The target is a bacterial (2Fe-2S)-binding protein: MDTSNDLVTLKVNDREYSRAVAGSITLLDFLREELNLTGTKRGCDLGECGCCTVLIDGRPMLACLMLAADVQDRVITTIEGLADGPALHPVQQAMVEEGAIQCGFCTPAMALSAAALLWDNPDPDPAAIKRCISGTICRCTGYTKIEAAVRRAARSVQEAGDD

The starting design is a 79-residue minibinder: ERAVERPLRMARAQGYDVDALALILIFGGFDYIPSDRERDYPPDVPPDARWRVFYNAQEDRTYLLVQDADGRLSARELQ

Here is the predicted structure of the unmutated complex.
């Protein structure tokens, strides 16, 4: 058994955090337990549900499957850091306007995944949207409102870019 | 200032309902605590009000969000 702690330093939401932790700590546990960033939800811990999704260098990744020590050189974005200052991200604003709330468990993962999609593909077709949100299992039903929110966010991003 | 105050001011300024405020709290990392059966019903919430319960882990505080029949939003700490 490793009885010593390692110093792990992560860059999360544009801030650096250092903690003395077991070298085997997952990114999910580091975010939730060491940083109190609880917007990243624990689901299955097996990589099946997707509710633990964060952005690592702008790409959706499952925090429960990653060691915190293995991502020390990456830029990590959680739902708490998705907004730019006081304003909601276009995806978040669209979710508010569409009423895309269920139990709230899958919502952060879906918002982050949609934000990543729109960064790379600002005019996604319906199949791309469905592939994006299908990485997160929503047991409360209602992908329809989330899909509508992603389409609304895409229009908002395109209209801002046209100015 | 409590973590709920800025989201509450935003929701009031935008004319949002309690579900929109709830989404804003979720985006801020609050834990949504789904309302349960009548035994979890807060005693001083009118039956025609809409309400949601949230936990903020950074503060270790639980909040009741209420929207009354007139659409007015409020939030208060539960003990």
């Amino acid at each position: 058994m490793d009885t010593s702690n390692d110093l792990v330093t992560l860059k999360v939401n544009d801030r650096e955090y250092s903690r003395a932790v077991a070298g085997s700590i997952t990114l999910l546990d580091f975010l939730r337990e060491e940083l109190n960033l609880t917007g990243t939800k624990r689901g299955c811990d097996l990589g099946e549900c997707g509710c633990c999704t964060v952005l690592i260098d702008g790409r959706p990744m499952l925090a429960c499957l990653m060691l915190a020590a293995d991502v020390q050189d990456r830029v990590i974005t959680t739902i708490e850091g998705l907004a730019d200052g006081p304003a909601l991200h276009p995806v978040q604003q669209a979710m508010v306007e569409e009423g895309a709330i269920q139990c709230g468990f899958c919502t952060p993962a879906m918002a982050l995944s949609a934000a990543a999609l729109l960064w790379d593909n600002p005019d996604p077709d319906p199949a791309a949207i469905k592939r994006c949100i299908s990485g997160t299992i929503c047991r409360c039903t209602g992908y329809t409102k989330i899909e509508a929110a992603v389409r609304r966010a895409a229009r908002s991003v395109q209209e801002a870019g046209d100015d | 200032e409590r973590a709920v105050e800025r989201p509450l001011r935003m929701a009031r300024a935008q004319g949002y309902d309690v579900d929109a405020l709830a989404l804003i709290l979720i985006f801020g990392g609050f834990d949504y605590i789904p309302s349960d059966r009548e035994r979890d019903y807060p005693p001083d919430v009118p039956p025609d009000a809409r309400w949601r319960v949230f936990y903020n882990a950074q503060e270790d505080r639980t909040y009741l969000l209420v929207q009354d029949a007139d659409g007015r939003l409020s939030a208060r700490e539960l003990q």

The binder's second helix lies on a largely hydrophobic site. Its Leu23 meets target Val96, Ala100 and Ile101, its Ile26 sits by target Thr107 and Pro108, and its Phe27 rests on target Ile79, Gln92 and Met95. Binder loops add polar contacts, including a salt bridge from Asp31 to target Lys41.

All structures and binding outcomes here are computational estimates, and none has been measured. Each trial mutates the best binder so far, called the reference.

## Trial 1: D19F+L23S+Y32A+A57G

Binder Leu23 covers the target's Val96 patch and Tyr32 touches target Cys103, while Asp19 and Ala57 only graze the surface. The combination is predicted to impair binding, and no reliable complex emerges. Serine probably leaves the hydrophobic patch poorly covered, though the other mutations may contribute.

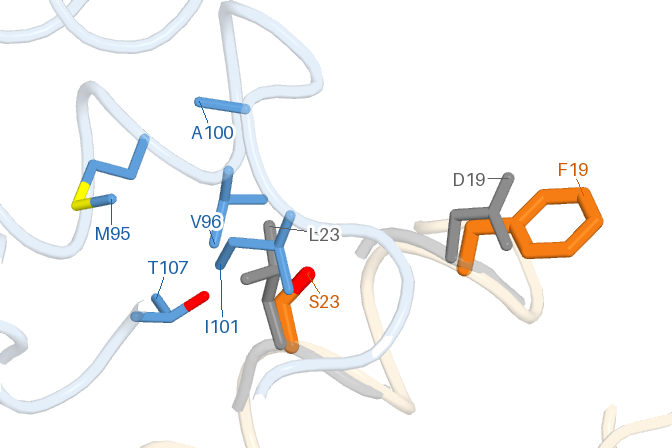
L23S and D19F near target Val96, Ala100 and Ile101, with old side chains gray, new ones orange and target residues blue. Here and below, any dashes link polar atoms that lie close in one sampled model; the discussion ignores those that don't recur across predictions.

## Trial 2: L23F+F27N+A57S+Q58T

Binder Leu23 and Phe27 provide central packing, Ala57 skims target Thr38, and Gln58 hydrogen-bonds to the target's Asn36 backbone. This variant comes out far behind in the prediction, with its placement uncertain. Small, polar asparagine is a plausible cause, since it cannot reproduce phenylalanine's broad nonpolar face.

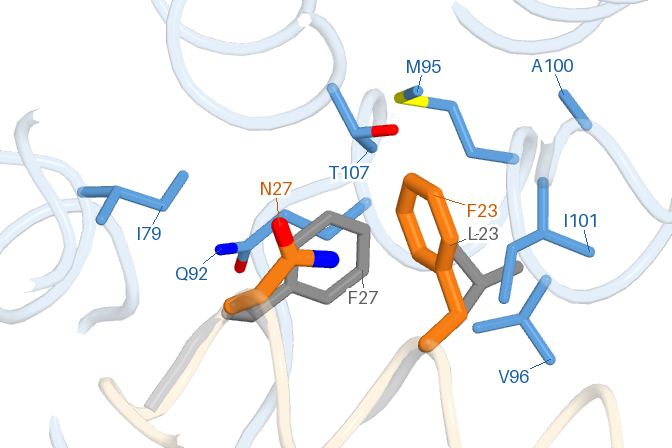
F27N and L23F, overlaid on the earlier pose, with target Ile79, Gln92, Met95 and Val96.

## Trial 3: D19F+A22I+F27K+Y32F

Binder Asp19 and Ala22 brush target Ile101, Phe27 lies against target Ile79 and Met95, and Tyr32 meets target Cys103. The predicted effect is strongly negative. There is no dependable pose to inspect, but placing lysine's charge among nonpolar side chains is likely to be costly.

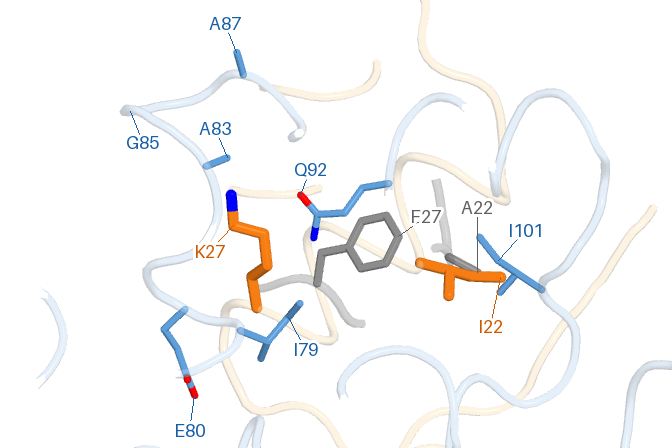
F27K and A22I with target Ile79, Gln92 and Ile101.

## Trial 4: V4I+F54W

Neither Val4, in the binder's first helix, nor Phe54, in its first strand, keeps contact with the target. The pair is predicted to improve binding and becomes the reference.

The new side chains also stay off the target, but binder Asp31 gains a hydrogen bond to target Thr38, and Ala57 settles against that same threonine. Binder Tyr32 loses target Cys103. Larger side chains may adjust the binder's own packing and shift its loops, although no direct contact explains the gain.

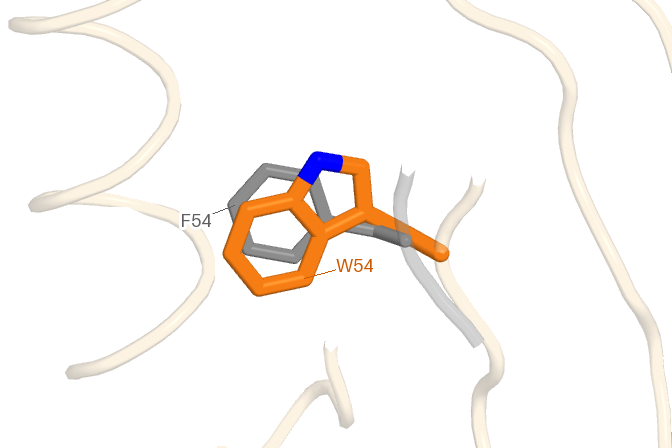
F54W, with no target residue close enough to be drawn.

## Trial 5: M10I+L23D+G28N+D31Y

Binder Met10 touches target Leu88, Leu23 covers the hydrophobic patch, Gly28 grazes target Glu80, and Asp31 bonds with target Thr38 and Lys41. These mutations are expected to hurt badly, and the binder finds no convincing position. A likely reading is that a negative charge arrives on a nonpolar surface while another disappears from beside a lysine.

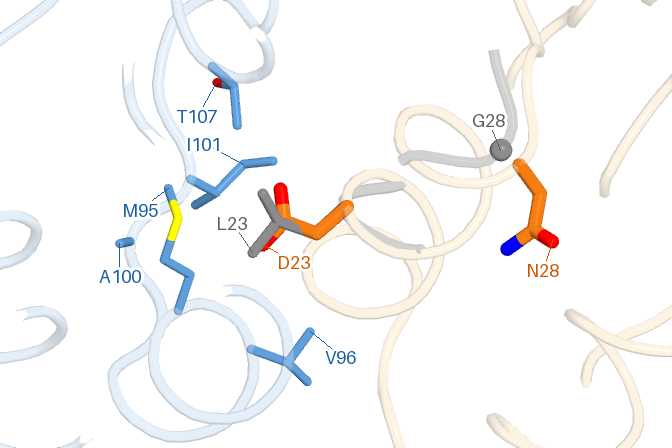
L23D and G28N, overlaid on the earlier pose, with target Met95, Val96 and Ile101.

## Trial 6: D19N+L23V+Q58K

Binder Asp19 sits at the edge of target Ile101, Leu23 occupies the adjoining patch, and Gln58 leans on target Asn36. The result is much inferior by the score, without a trustworthy pose. Valine is hydrophobic but shorter than leucine and less comfortable in a helix, so shape may matter here. The other two mutations could share the blame.

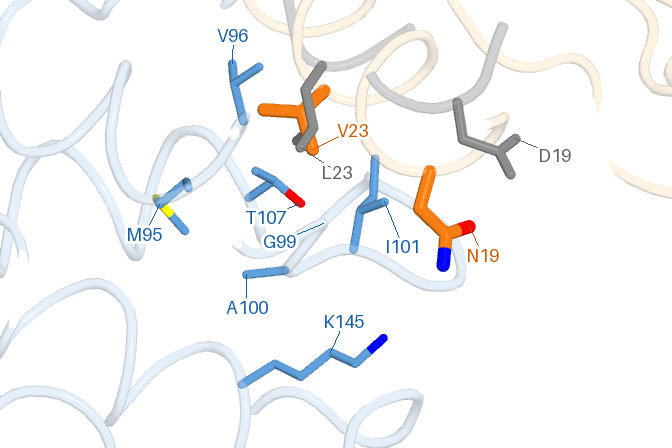
L23V and D19N with target Val96, Ala100 and Ile101.

## Trial 7: R2P+R6L+G28Y

Binder Arg2 has no lasting target contact, Arg6 skims target Gly85 and Pro86, and Gly28, at the end of the second helix, just reaches target Glu80. The variant comes out ahead in the prediction, and all three mutations carry forward.

Tyr28 now lies against target Ala83 and Leu88 and hydrogen-bonds to the Gly85 backbone. Binder Leu6 meets target Pro86, while Gln58 gains hydrogen bonds to the backbone of target Leu35 and Asn36. Extending the interface onto the target's Ala83 to Leu88 loop probably helps, though no mutation is tested alone.

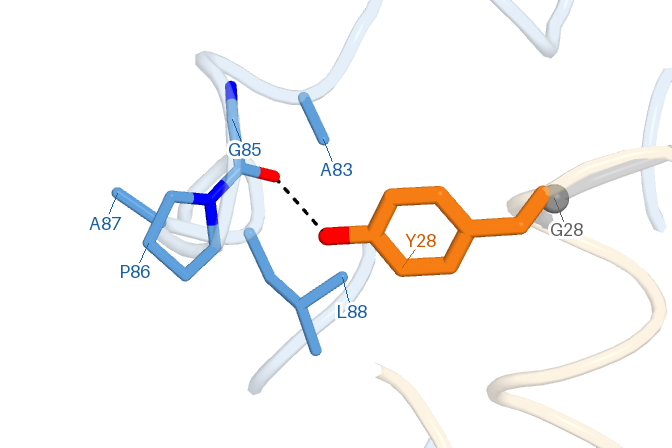
G28Y beside target Ala83, Gly85 and Leu88.

## Trial 8: D19F+Y28P

Binder Asp19 makes only glancing contact with target Ile101, whereas Tyr28 holds the loop around target Gly85. The pair is predicted to impair binding severely, leaving no credible complex. Proline has neither tyrosine's reach nor its hydroxyl, and it may also distort the end of the helix.

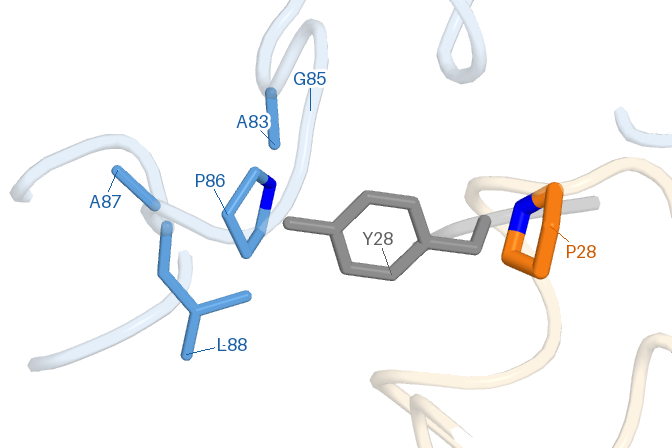
Y28P with target Ala83, Gly85 and Leu88.

## Trial 9: L6I+Y16H+L23K

Binder Leu6 touches target Pro86, Tyr16 hydrogen-bonds to target Gln93 and rests on Val96, and Leu23 spans target Val96 and Ile101. The predicted effect is negative.

Ile6 keeps the proline contact, but His16 loses the hydrogen bond and most of the packing. Lys23 lies along target Ile101 and bonds to its backbone, giving up Val96, while binder Gln58 loses its hydrogen bonds. The new polar contacts, including a salt bridge from Asp31 to target Arg32, apparently fail to repay these losses.

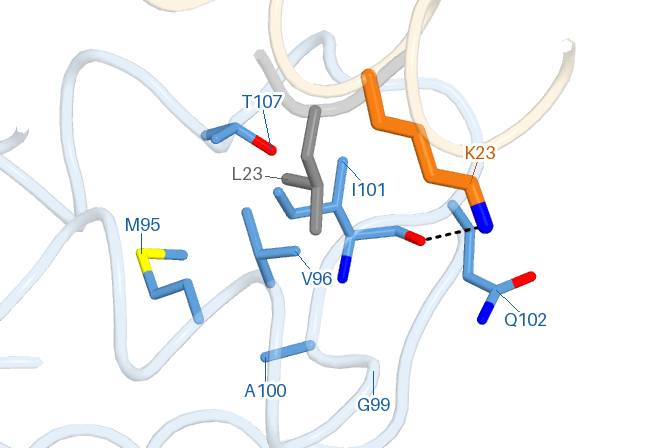
L23K among target Val96, Ala100 and Ile101.

## Trial 10: A22L+Y28R

Binder Ala22 scarcely reaches target Ile101, and Tyr28 engages target Ala83, Gly85 and Leu88. This design falls far behind in the prediction.

Leu22 does pack against Ile101, but Arg28 only brushes target Glu80. Binder Leu6 and Met10 also lose their hold on the target loop, which suggests that these contacts work as a group with the tyrosine.

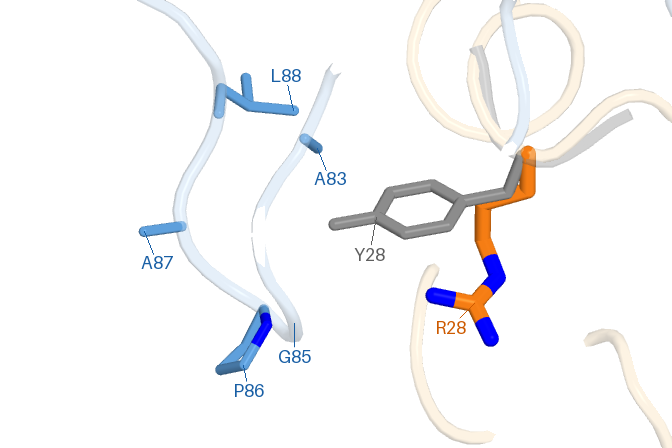
Y28R beside the target loop from Ala83 to Leu88.

## Trial 11: Y16L+I26L+F30W+R61K

Binder Tyr16 contacts target Gln93 and Val96, and Ile26 sits on target Gly104, Thr107 and Pro108. Binder Phe30 grazes target Lys41, while Arg61 has no steady partner across the interface. Predicted binding is essentially unchanged, so the reference stays.

Leu16 keeps the valine contact without the hydrogen bond, and Leu26 loses only the proline. Trp30's backbone bonds to target Lys41, and binder Gln14 picks up target Gln93. Small gains and losses may cancel.

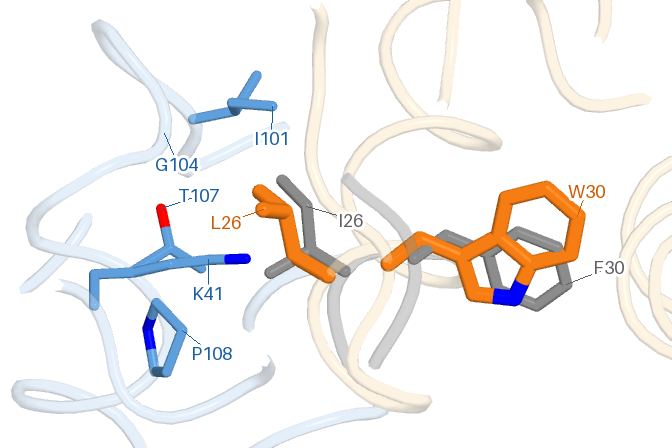
I26L and F30W with target Lys41, Gly104, Thr107 and Pro108.

## Trial 12: D19V+F30W+D31S+Q58V

Binder Asp19 and Phe30 touch the target lightly. Asp31 bonds with target Thr38 and Lys41, and Gln58 with the backbone of target Leu35 and Asn36. The set is expected to hurt considerably.

Ser31 and Val58 keep none of those bonds, and binder Tyr28 loses its packing too. Serine lacks aspartate's charge and valine's side chain cannot hydrogen-bond, so the loss of polar anchors is the likely cause.

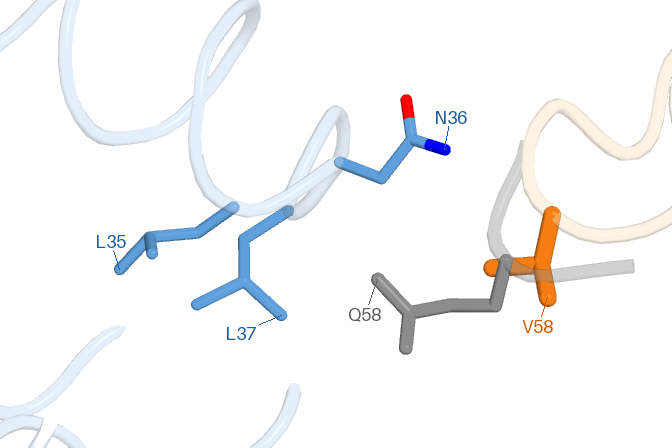
Q58V near target Leu35, Asn36 and Leu37.

## Trial 13: F27R+Y28I+F30W

Binder Phe27 nestles against target Ile79, Gln92, Met95 and Thr107, Tyr28 holds the neighboring target loop, and Phe30 skims target Lys41. By the score, the variant is far inferior, and its position is unresolved. Removing both adjacent aromatic rings probably matters most, since F30W also appears in the neutral trial 11.

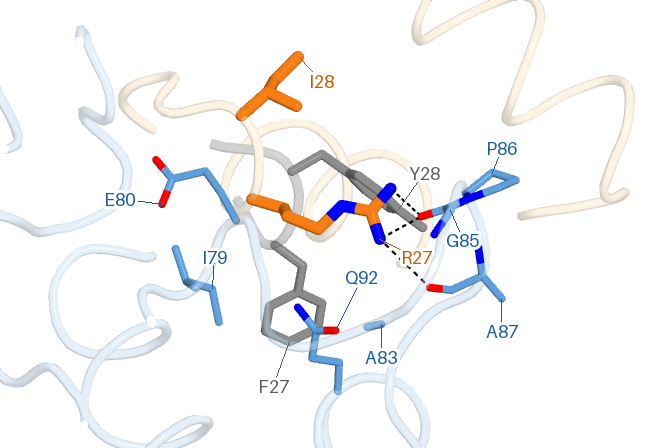
F27R and Y28I with target Ile79, Ala83, Gly85 and Gln92.

## Trial 14: M10V+A22V+Y28L

Binder Met10 touches target Pro86 and Leu88, Tyr28 grips the same loop, and Ala22 borders target Ile101. The predicted effect is sharply negative.

Val22 gains packing on Ile101, but binder Val10, Leu28 and Leu6 all let go of the loop. Hydrophobicity alone seems unable to replace tyrosine. As in trial 10, however, a larger residue at position 22 could also be shifting the helix.

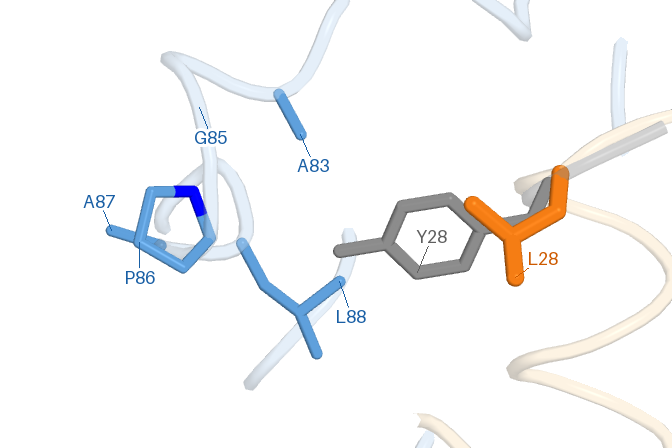
Y28L with target Ala83, Pro86 and Leu88.

## Trial 15: A13E+A20L+D40P+L65I

Ala20, on the binder's second helix, lightly touches target Val96, while binder Ala13, Asp40 and Leu65 make no consistent target contact. Together the mutations are expected to help, and this variant becomes the reference.

Of the new residues, only Leu20 engages the target, resting on Ile101. Binder Leu23 adds contact with target Met95, while Gln58 loses packing on target Asn36 but keeps its hydrogen bonds. Fuller coverage of the hydrophobic patch is a reasonable explanation, though the other mutations might act through the fold.

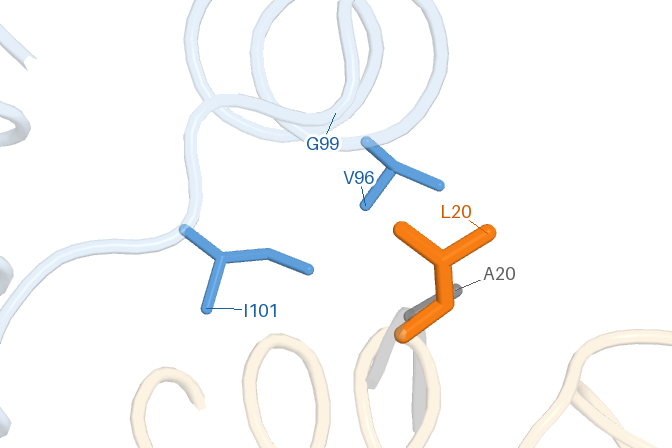
A20L near target Val96, Gly99 and Ile101.

## Trial 16: M10Y+I26Y+F27K+D31Q

Binder Met10 meets target Leu88, Ile26 and Phe27 fill the middle of the site, and Asp31 pairs with target Thr38 and Lys41. The mutations are predicted to impair binding greatly, and no well-defined complex results. Tyr26 may crowd its space, Lys27 brings charge to a nonpolar surface, and Gln31 cannot form a salt bridge.

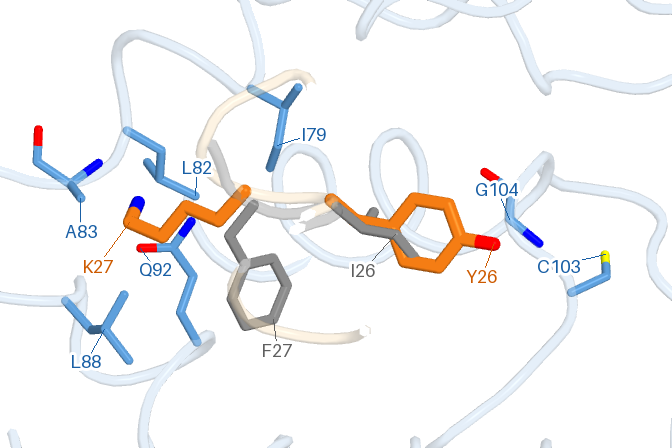
F27K and I26Y, overlaid on the earlier pose, with target Ile79, Gln92 and Gly104.

## Trial 17: D19E+Y28N+A57L

Binder Asp19 grazes target Ile101, Tyr28 lies on target Ala83 and Leu88, and Ala57 fits against target Asn36 and Thr38. The variant lands far behind in the prediction, without a reliable pose. Asparagine can hydrogen-bond but probably cannot replace the ring's packing, and leucine may be too bulky at position 57.

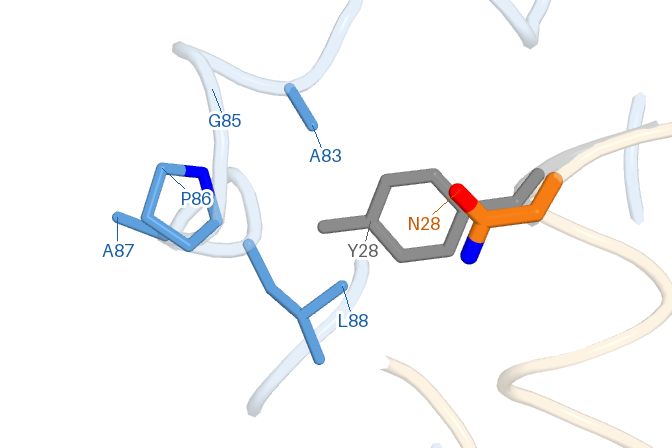
Y28N beside target Ala83, Gly85 and Leu88.

## What the target wants

The best design comes from trial 15 and carries R2P+V4I+R6L+A13E+A20L+G28Y+D40P+F54W+L65I. Its predicted binding is far better than the starting design's.

Its sequence is: EPAIELPLRMAREQGYDVDLLALILIFYGFDYIPSDRERPYPPDVPPDARWRVWYNAQEDRTYLIVQDADGRLSARELQ

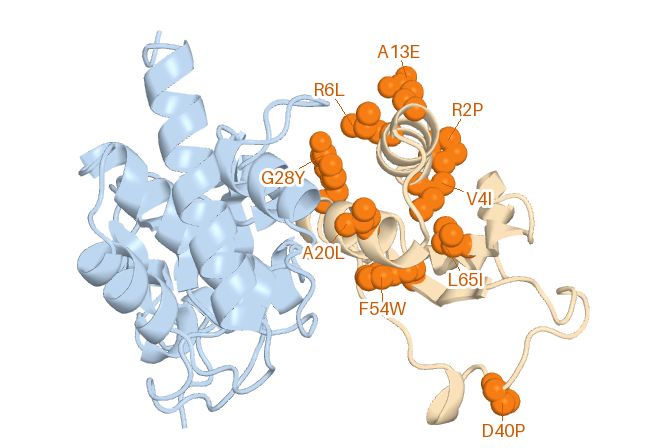
The final complex, with the target pale blue, the binder pale orange and side chains that differ from the start as orange spheres.

The predictions favor a binder helix with a broad hydrophobic face: Leu20 on target Ile101, Leu23 on target Met95 and Val96, isoleucine or perhaps leucine at 26 by target Thr107, and Phe27 on target Ile79, Gln92 and Met95. Beside it, they favor Tyr28, which offers both a ring and a hydrogen bond to the target's Ala83 to Leu88 loop, supported by the binder's nonpolar Leu6 and Met10.

At the polar edge, the preferred binder has acidic Asp31 for target Thr38 and Lys41, a small Ala57, and Gln58 to bond with the backbone of target Leu35 and Asn36.

Because the mutations come in groups, these individual preferences remain inferences. Even so, the predictions consistently disfavor designs that replace Leu23 or Tyr28, put a polar or charged residue at 27, or give up Asp31 or Gln58.